# Reading a nanobody interface on a ParB/Sulfiredoxin domain-containing protein

The surface this nanobody covers on its target, a ParB/Sulfiredoxin domain-containing protein from Gammaproteobacteria, brings together both ends of the target sequence and a charged stretch where a helix runs into a loop. Much of it is loop, with hydrophobic side chains lying beside glutamates.

Target sequence: MYRLELINTDVIQVTEEHIQERVNWLEDKIKKEELWRVPLLLECNTFAIMDGHHRYEVAKRLGLKRVPAILLSYNSKNVQVTSWRNEFIINKDIVLEYISQKKMFPHKTTKHLITPYPKEIEIPLSFLY

Starting nanobody: DVQLVESGGGLVQAGGSLRLSCAASGFTLSDYSTYWGRQAPGKGREWVSGILKNGLLIAYASSVKGRFTISRDNAKNTLYLQMNNLKPEDTALYYCAKLETGLQANFYWGQGTQVTVSS

In silico complex, binder last:
């Protein structure tokens, strides 16, 4: 069972570019539902995003102080990473190097496989301000 | 019939402690995300603490973190709020709430229990 935490939005490290149209759609959905349903997946030491770049951008737009997140280690057998794109070789070492150098990947580059995948959550949006 | 019945409120001096209980009937508490909220005189209702149905998150408002502890006893179908180091600004009507199923955030609220902290 994964541990869910509320993480300060200011300490989270963006690792991949986002798609503006997807952020717009997701913002509308979250505002309408007033619930945060999918936690971010973050690296446990740096708070670098493994998954949830678009949700993070929504949190910033809404002015949220905190986001629900699960902290994970690339050293865990629960975490595997590969590439969405044929032209990139992506592994844990490459991602960790980018994190250490504060470099960003193009959008939809890294594919994180988390086993088992975390269940959805039900956090009132107002609780995150 | 769903019911949430809060108890354990009262008058306490600043620095003191209280333990609130929320007895649930008509549903299994652990099947739902459940919360404590409060409403001070002349103010809107605010969230205090919450625990998710699967136990993944225990969360606190920044104003109570480190002083209040939410817990759940599944055998008694009861939600608790242990409140330590109480301050006059904690004076409020305290409610427990159950998050209803659905696409939007809807809550079933209890009737509340009064907590009054004297200086």
């Amino acid at each position: 069972m994964y541990r869910l935490e509320l993480i300060n939005t200011d300490v989270i490290q963006v690792t991949e570019e986002h798609i503006q149209e997807r952020v717009n759609w997701l913002e509308d959905k979250i505002k309408k539902e007033e619930l945060w349903r999918v936690p971010l997946l973050l690296e446990c030491n740096t708070f670098a995003i493994m998954d949830g770049h678009h949700r993070y951008e929504v949190a910033k737009r809404l002015g949220l102080k905190r986001v629900p997140a699960i902290l994970l280690s690339y050293n865990s057998k629960n975490v595997q990473v590969t590439s969405w794109r044929n032209e990139f070789i992506i592994n844990k070492d490459i991602v960790l190097e980018y994190i250490s150098q504060k470099k960003m990947f193009p959008h939809k580059t890294t594919k994180h496989l988390i086993t088992p995948y975390p269940k959805e959550i039900e956090i009132p949006l107002s609780f995150l301000y | 019939d769903v019911q949430l019945v809060e108890s354990g409120g009262g008058l306490v001096q600043a620095g003191g402690s209280l333990r609130l209980s929320c007895a649930a009937s008509g549903f299994t508490l652990s099947d739902y995300s459940t919360y404590w909220g409060r409403q001070a005189p002349g103010k809107g209702r605010e969230w205090v603490s919450g625990i998710l149905k699967n136990g993944l998150l225990i969360a606190y408002a920044s104003s109570v973190k480190g002083r209040f502890t939410i817990s759940r006893d599944n055998a008694k179908n009861t939600l608790y709020l242990q409140m330590n180091n109480l301050k006059p600004e904690d004076t409020a009507l305290y409610y427990c709430a159950k998050l209803e199923t659905g696409l939007q955030a809807n809550f079933y609220w209890g009737q509340g229990t009064q907590v009054t902290v004297s200086s």

Numbering is sequential along each chain and follows no antibody scheme. At the start, the binder's CDR1 meets target E122, P124 and F127, while CDR2 covers a hydrophobic patch including target L4, L6, I121 and I123. CDR3 reaches target residues K32 to L35 and R37.

All structures and effects on binding here are computed estimates, and none has been tested experimentally. Each mutant is compared with the template, the best design up to that point.

## The hydrophobic patch and its polar neighbours

What happens when the binder takes L57Y in CDR2 and L99K in CDR3?

Prediction: Modelled affinity is about the same, and the template stays. Binder L57 touches target L4, L6 and I123, whereas tyrosine keeps L4, reaches I70, K119 and I121, and hydrogen-bonds to the K119 backbone. Binder K99 keeps target L35 but, despite its charge, loses E122. Elsewhere, binder K65 gains a salt bridge to target E5, and binder Q104 loses its bond to target K32. These exchanges may cancel.

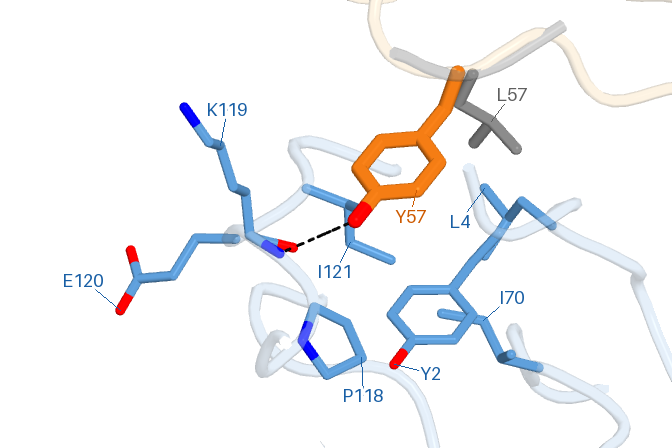
L57Y near target L4, I70, K119 and I121, with the old binder laid onto the new pose, the old side chain gray, the new one orange and target residues blue. The close-ups each come from a single predicted structure, whose polar contacts are dashed; the text follows the consensus of the predictions, so the two can differ.

How does the binder respond to S33M, Y35R and L52F?

Prediction: A large predicted loss follows, and the mutant cannot be placed reliably. In the template, binder S33 and Y35 hydrogen-bond to target E122, Y35 rests against target P124 and F127, and binder L52 meets target I121 and I123. Removing hydroxyls and adding charge beside hydrophobic residues could both hurt, but the effects cannot be separated.

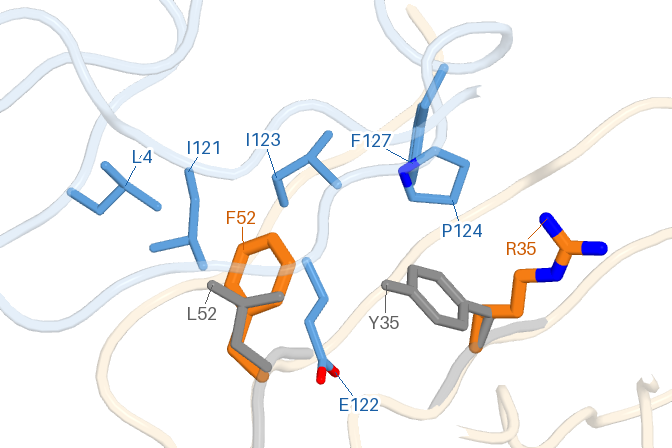
L52F and Y35R laid onto the template's pose, near target I121, E122, I123, P124 and F127.

What does Q104T do alone in CDR3?

Prediction: The modelled interaction is essentially unchanged, so glutamine stays. Its hydrogen bond to the target K32 backbone gives way to threonine contact with target E33, suggesting that this bond is dispensable.

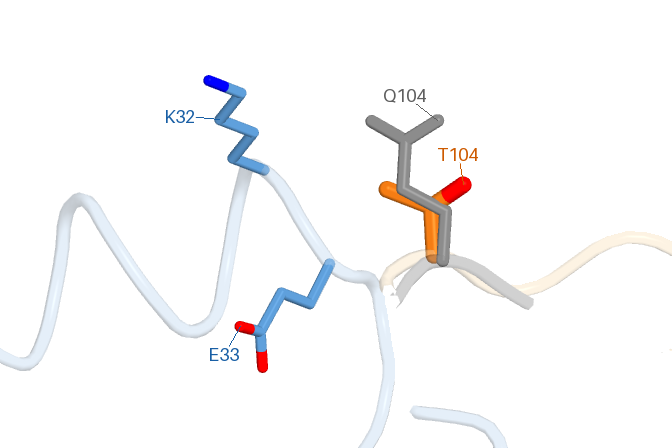
Q104T beside target K32 and E33.

What if Q104L comes with S33R and L52V?

Prediction: Predicted affinity is far lower, with no dependable binding geometry. Arginine may be too long to replace binder S33 against target E122, even with a complementary charge. Valine also shortens the reach toward target I121 and I123, and leucine cannot make the side-chain bond to target K32, so the cause remains open.

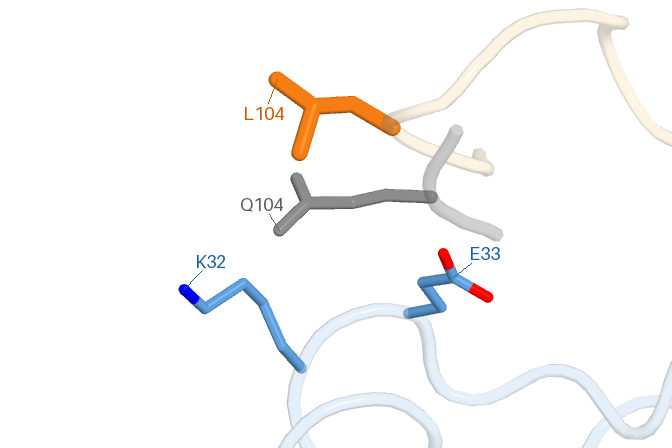
Q104L laid onto the template's pose, beside target K32 and E33.

How do L52K, L57Q and G102L fare together?

Prediction: The modelled interaction gets weaker, and the mutant's placement is uncertain. Binder leucines covering target L4, L6, I121 and I123 become polar, while the glycine whose backbone bonds to target R37 gains bulk. Burying lysine against isoleucines is a plausible cost, though no substitution is isolated.

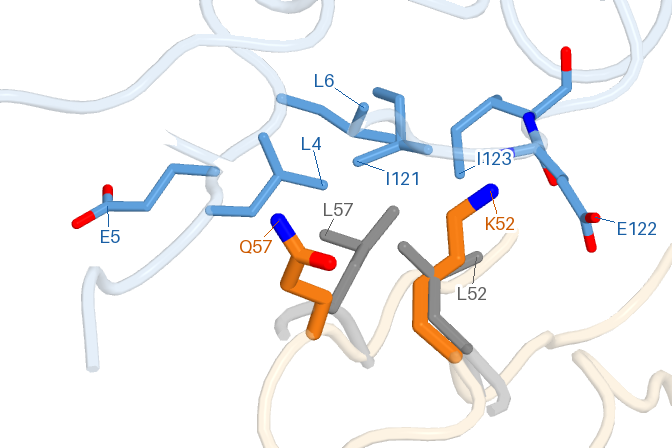
L52K and L57Q laid onto the template's pose, near target L4, L6, I121 and I123.

What follows from A59V in CDR2 and G102S in CDR3?

Prediction: There is a large predicted gain, and this mutant becomes the template. Binder V59 touches target F127 as alanine does, and binder S102 keeps the backbone bond to target R37. Valine may fill the space better, and serine may restrain the loop. The contacts do not explain the gain, however: binder W47, L103 and Q104 all lose hydrogen bonds.

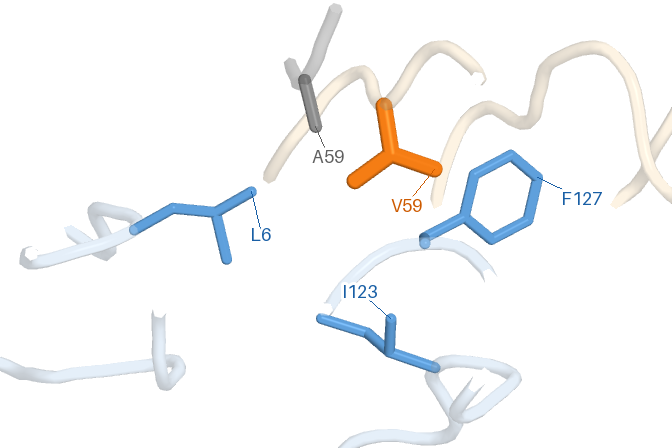
A59V beside target L6, I123 and F127.

## CDR2 and the far end of CDR3

Does moving a side-chain branch, with L57I, matter?

Prediction: Predicted affinity is higher, and I57 joins the template. Its contacts shift from target L4 and L6 to L4 and I121. Binder V59 now reaches target L6, and binder W47 regains its hydrogen bond to target S126, although binder Y35 and L52 lose target F127 and I123, respectively. The benefit may come from resettling across the whole patch.

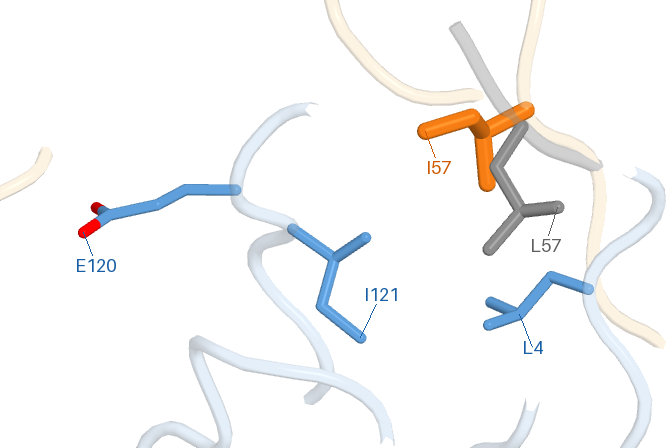
L57I near target L4, E120 and I121, with the old binder laid onto the new pose.

What is the effect of A105F in CDR3?

Prediction: The modelled interaction gets much weaker, and no reliable complex emerges. Binder A105 makes a backbone-to-backbone hydrogen bond with target E33 and nestles against E34 and L35. Backbones this close probably leave no room for a phenyl ring.

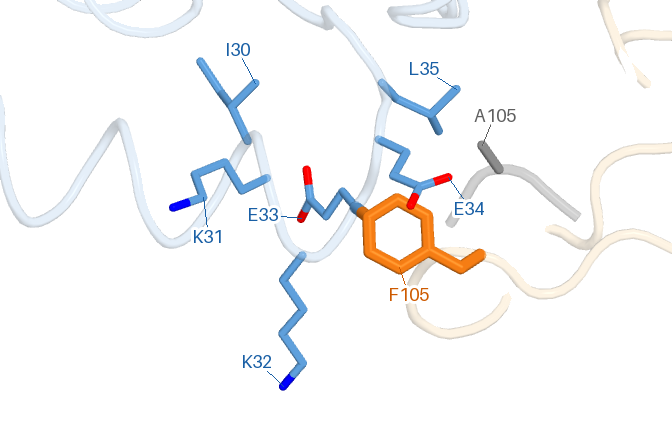
A105F beside target E33, E34 and L35.

What happens when CDR2 takes L52I, L56P and I57Q at once?

Prediction: The result is a predicted gain, and all three substitutions enter the template. Binder I52 touches target I123 as well as I121. Binder P56 retains target M1 and may stiffen the loop, while binder Q57 keeps target L4 but gives up I121. None earns the credit alone, but glutamine at 57 is evidently acceptable here, although it also appears in the less favored mutant carrying L52K.

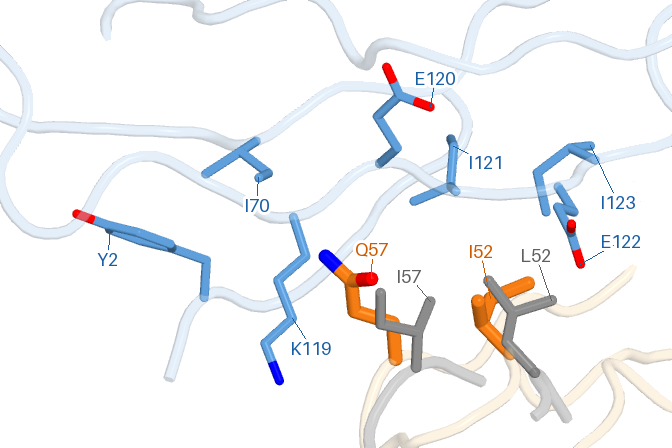
I57Q and L52I near target K119, E120, I121 and I123.

How does A105G compare with this template?

Prediction: Computed affinity falls sharply, and the binder's position becomes uncertain. Glycine could still bond to the target E33 backbone, but it lacks alanine's methyl group for contact with target E34 and L35. Lost packing and a looser loop are both plausible causes.

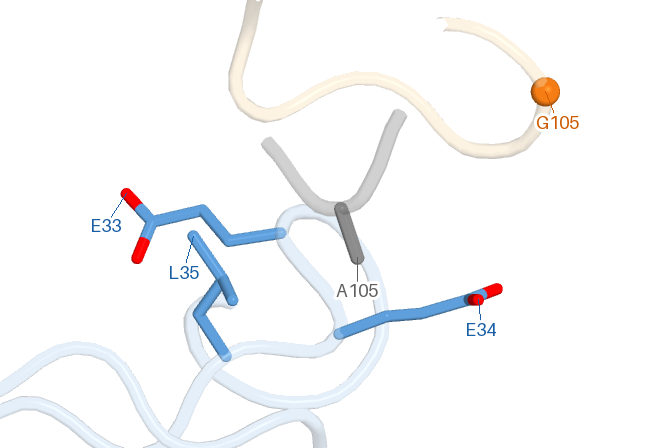
A105G laid onto the template's pose, beside target E33, E34 and L35.

## CDR3 among the target's glutamates

What does S102E do near target R37 and E122?

Prediction: It brings a large predicted loss. In the current template, binder S102 hydrogen-bonds to target E122 and, through its backbone, to target R37. Glutamate preserves the backbone bond but replaces the bond to E122 with a nearby negative charge, making repulsion the likely explanation.

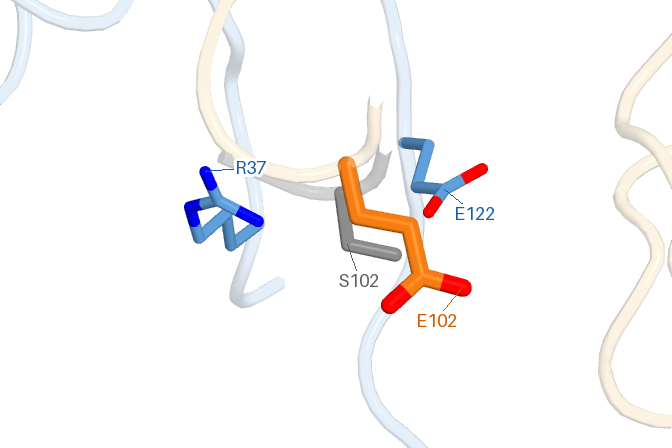
S102E with target R37 and E122.

What if P56L accompanies A105G?

Prediction: Predicted affinity is much lower. Binder L56 fails to hold proline's contact with target M1. Binder G105 only grazes target E33 and L35, without alanine's backbone bond. Binder W47 also loses target P124 and S126 while gaining L6, and binder Y35 regains target F127. Given its effect alone, A105G could account for the loss.

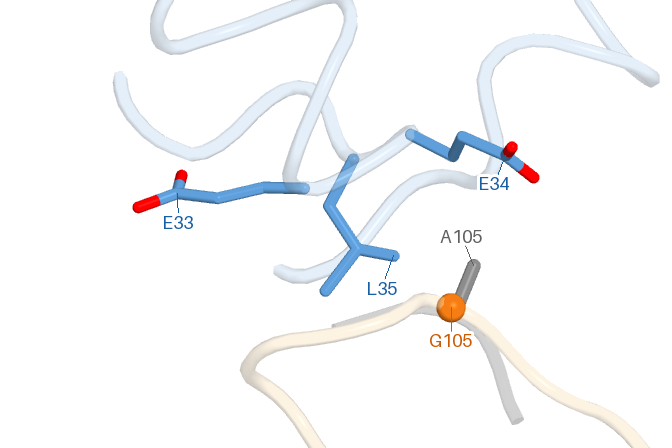
A105G with target E33, E34 and L35.

How does the binder fare with S102H?

Prediction: The modelled interaction gets weaker, so serine stays. Histidine keeps the bonds to target R37 and E122, adds a bond to E120 and lies against both glutamates. Binder N54 also bonds to the target E120 backbone, while binder Q104 loses touch with target E33. These contacts do not explain the loss, a reminder that extra hydrogen bonds need not improve a design.

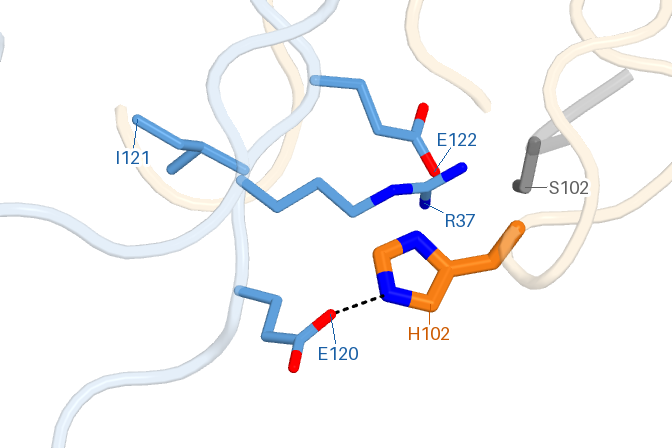
S102H near target R37, E120 and E122.

What comes of pairing L99S with Q104T?

Prediction: The predicted loss is large, with no trustworthy arrangement of the complex. In the template, binder L99 spans target L35 and E122, and binder Q104 touches target E33. Since Q104T alone is neutral in an earlier template, suspicion falls on the small, polar serine at 99.

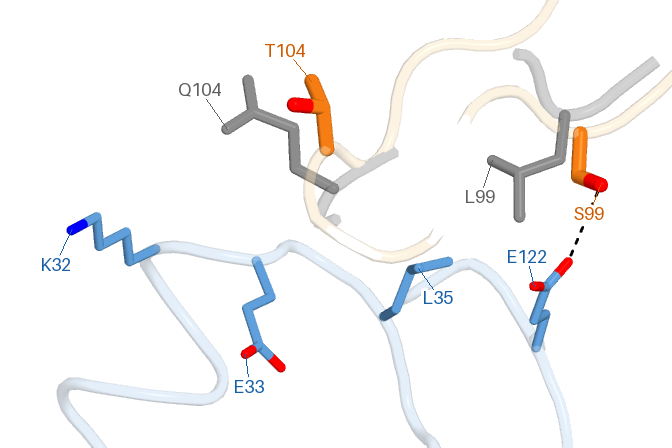
Q104T and L99S near target K32, E33, L35 and E122.

## Across the CDR2 and CDR3 face

How do two valines, I52V and L99V, affect the interface?

Prediction: Modelled affinity is far lower. Binder V52 still touches target I121 and I123, but binder V99 keeps only target E122 and loses L35. Binder W47 and V59 lose target S126 and L6, respectively, while binder Y35 gains target F127. A need for length at 99 would fit the tolerated lysine and the disfavored serine and valine, though none is tested alone.

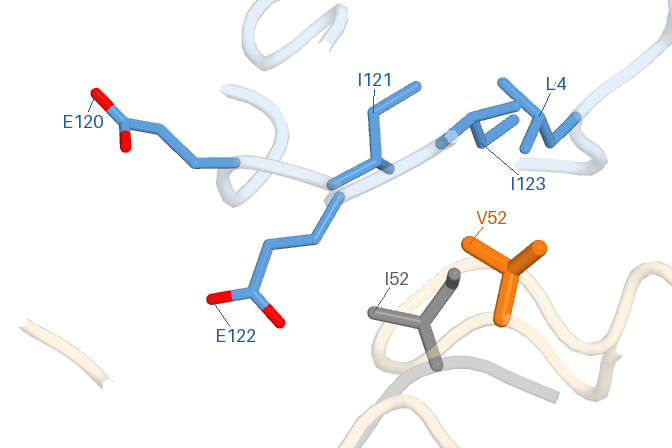
I52V near target L4, I121 and I123.

What happens with S33D and V59M?

Prediction: The modelled interaction gets far weaker, and its geometry is unresolved. Aspartate puts negative charge where binder S33 hydrogen-bonds to target E122. Methionine may overfill the space that binder V59 occupies among target L6, I123 and F127. Either could be responsible.

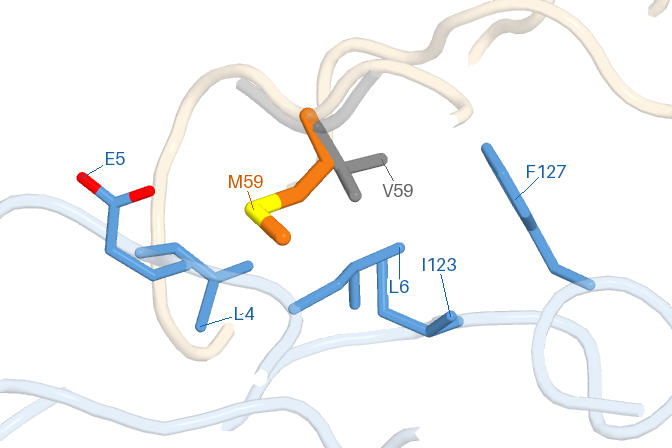
V59M laid onto the template's pose, near target L6, I123 and F127.

What do Q57T, S102R and Q104W do together?

Prediction: Predicted affinity drops steeply, and the new contacts cannot be assigned with confidence. In the template, binder Q57 meets target L4, binder S102 bonds to target R37 and E122, and binder Q104 meets target E33. Arginine may crowd its site or repel target R37, and tryptophan adds considerable bulk, but the individual effects are unknown.

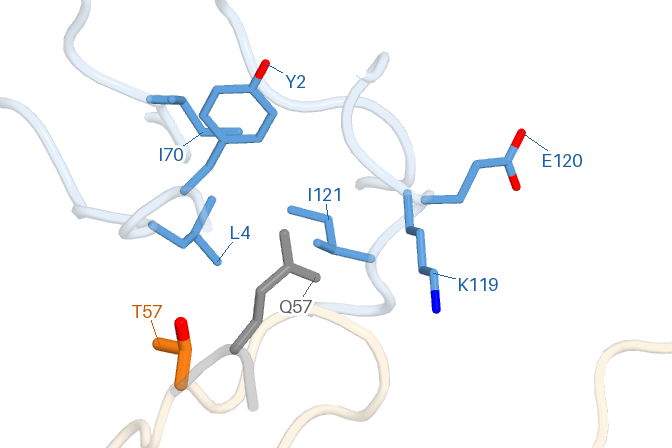
Q57T near target L4, K119 and I121.

## The whole interface

The best design overall carries L52I, L56P, L57Q, A59V and G102S, and its predicted affinity is far higher than that of the start. Its interface is modelled with confidence.

Final nanobody: DVQLVESGGGLVQAGGSLRLSCAASGFTLSDYSTYWGRQAPGKGREWVSGIIKNGPQIVYASSVKGRFTISRDNAKNTLYLQMNNLKPEDTALYYCAKLETSLQANFYWGQGTQVTVSS

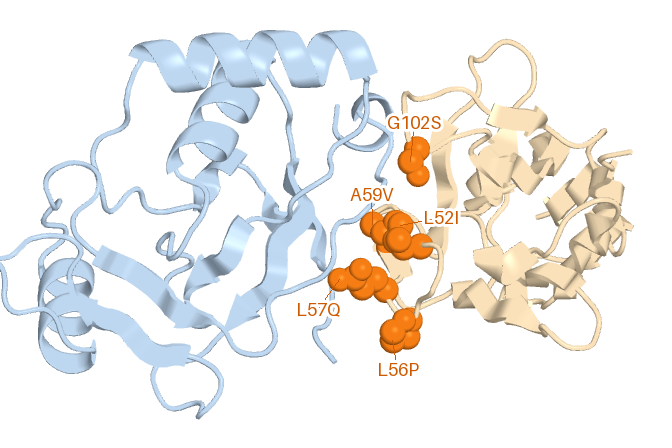
The final complex, with the target pale blue, the binder pale orange and side chains that differ from the start as orange spheres.

The predictions favor a binder that covers the target's hydrophobic patch with moderately sized, branched side chains: binder I52 against target I121 and I123, and binder V59 against target L6, I123 and F127. The binder's aromatic Y35, W47 and F107 surround target P124. Binder position 57, beside target L4, accepts more variety, including glutamine, and proline at 56 is compatible with contact to target M1.

Around target E122, the models prefer small hydroxyl side chains at binder 33 and 102, along with a salt bridge from binder K53 and a bond from binder Y35 to the target backbone. In CDR3, they favor backbone bonds to target R37 and E33, a side chain at 99 long enough to reach target L35, and alanine at 105.

The clearest things to avoid are glutamate or histidine at binder 102 and glycine or phenylalanine at 105. Mutants with several substitutions also argue, less directly, against bulky or acidic residues at 33, lysine at 52 and short side chains at 99.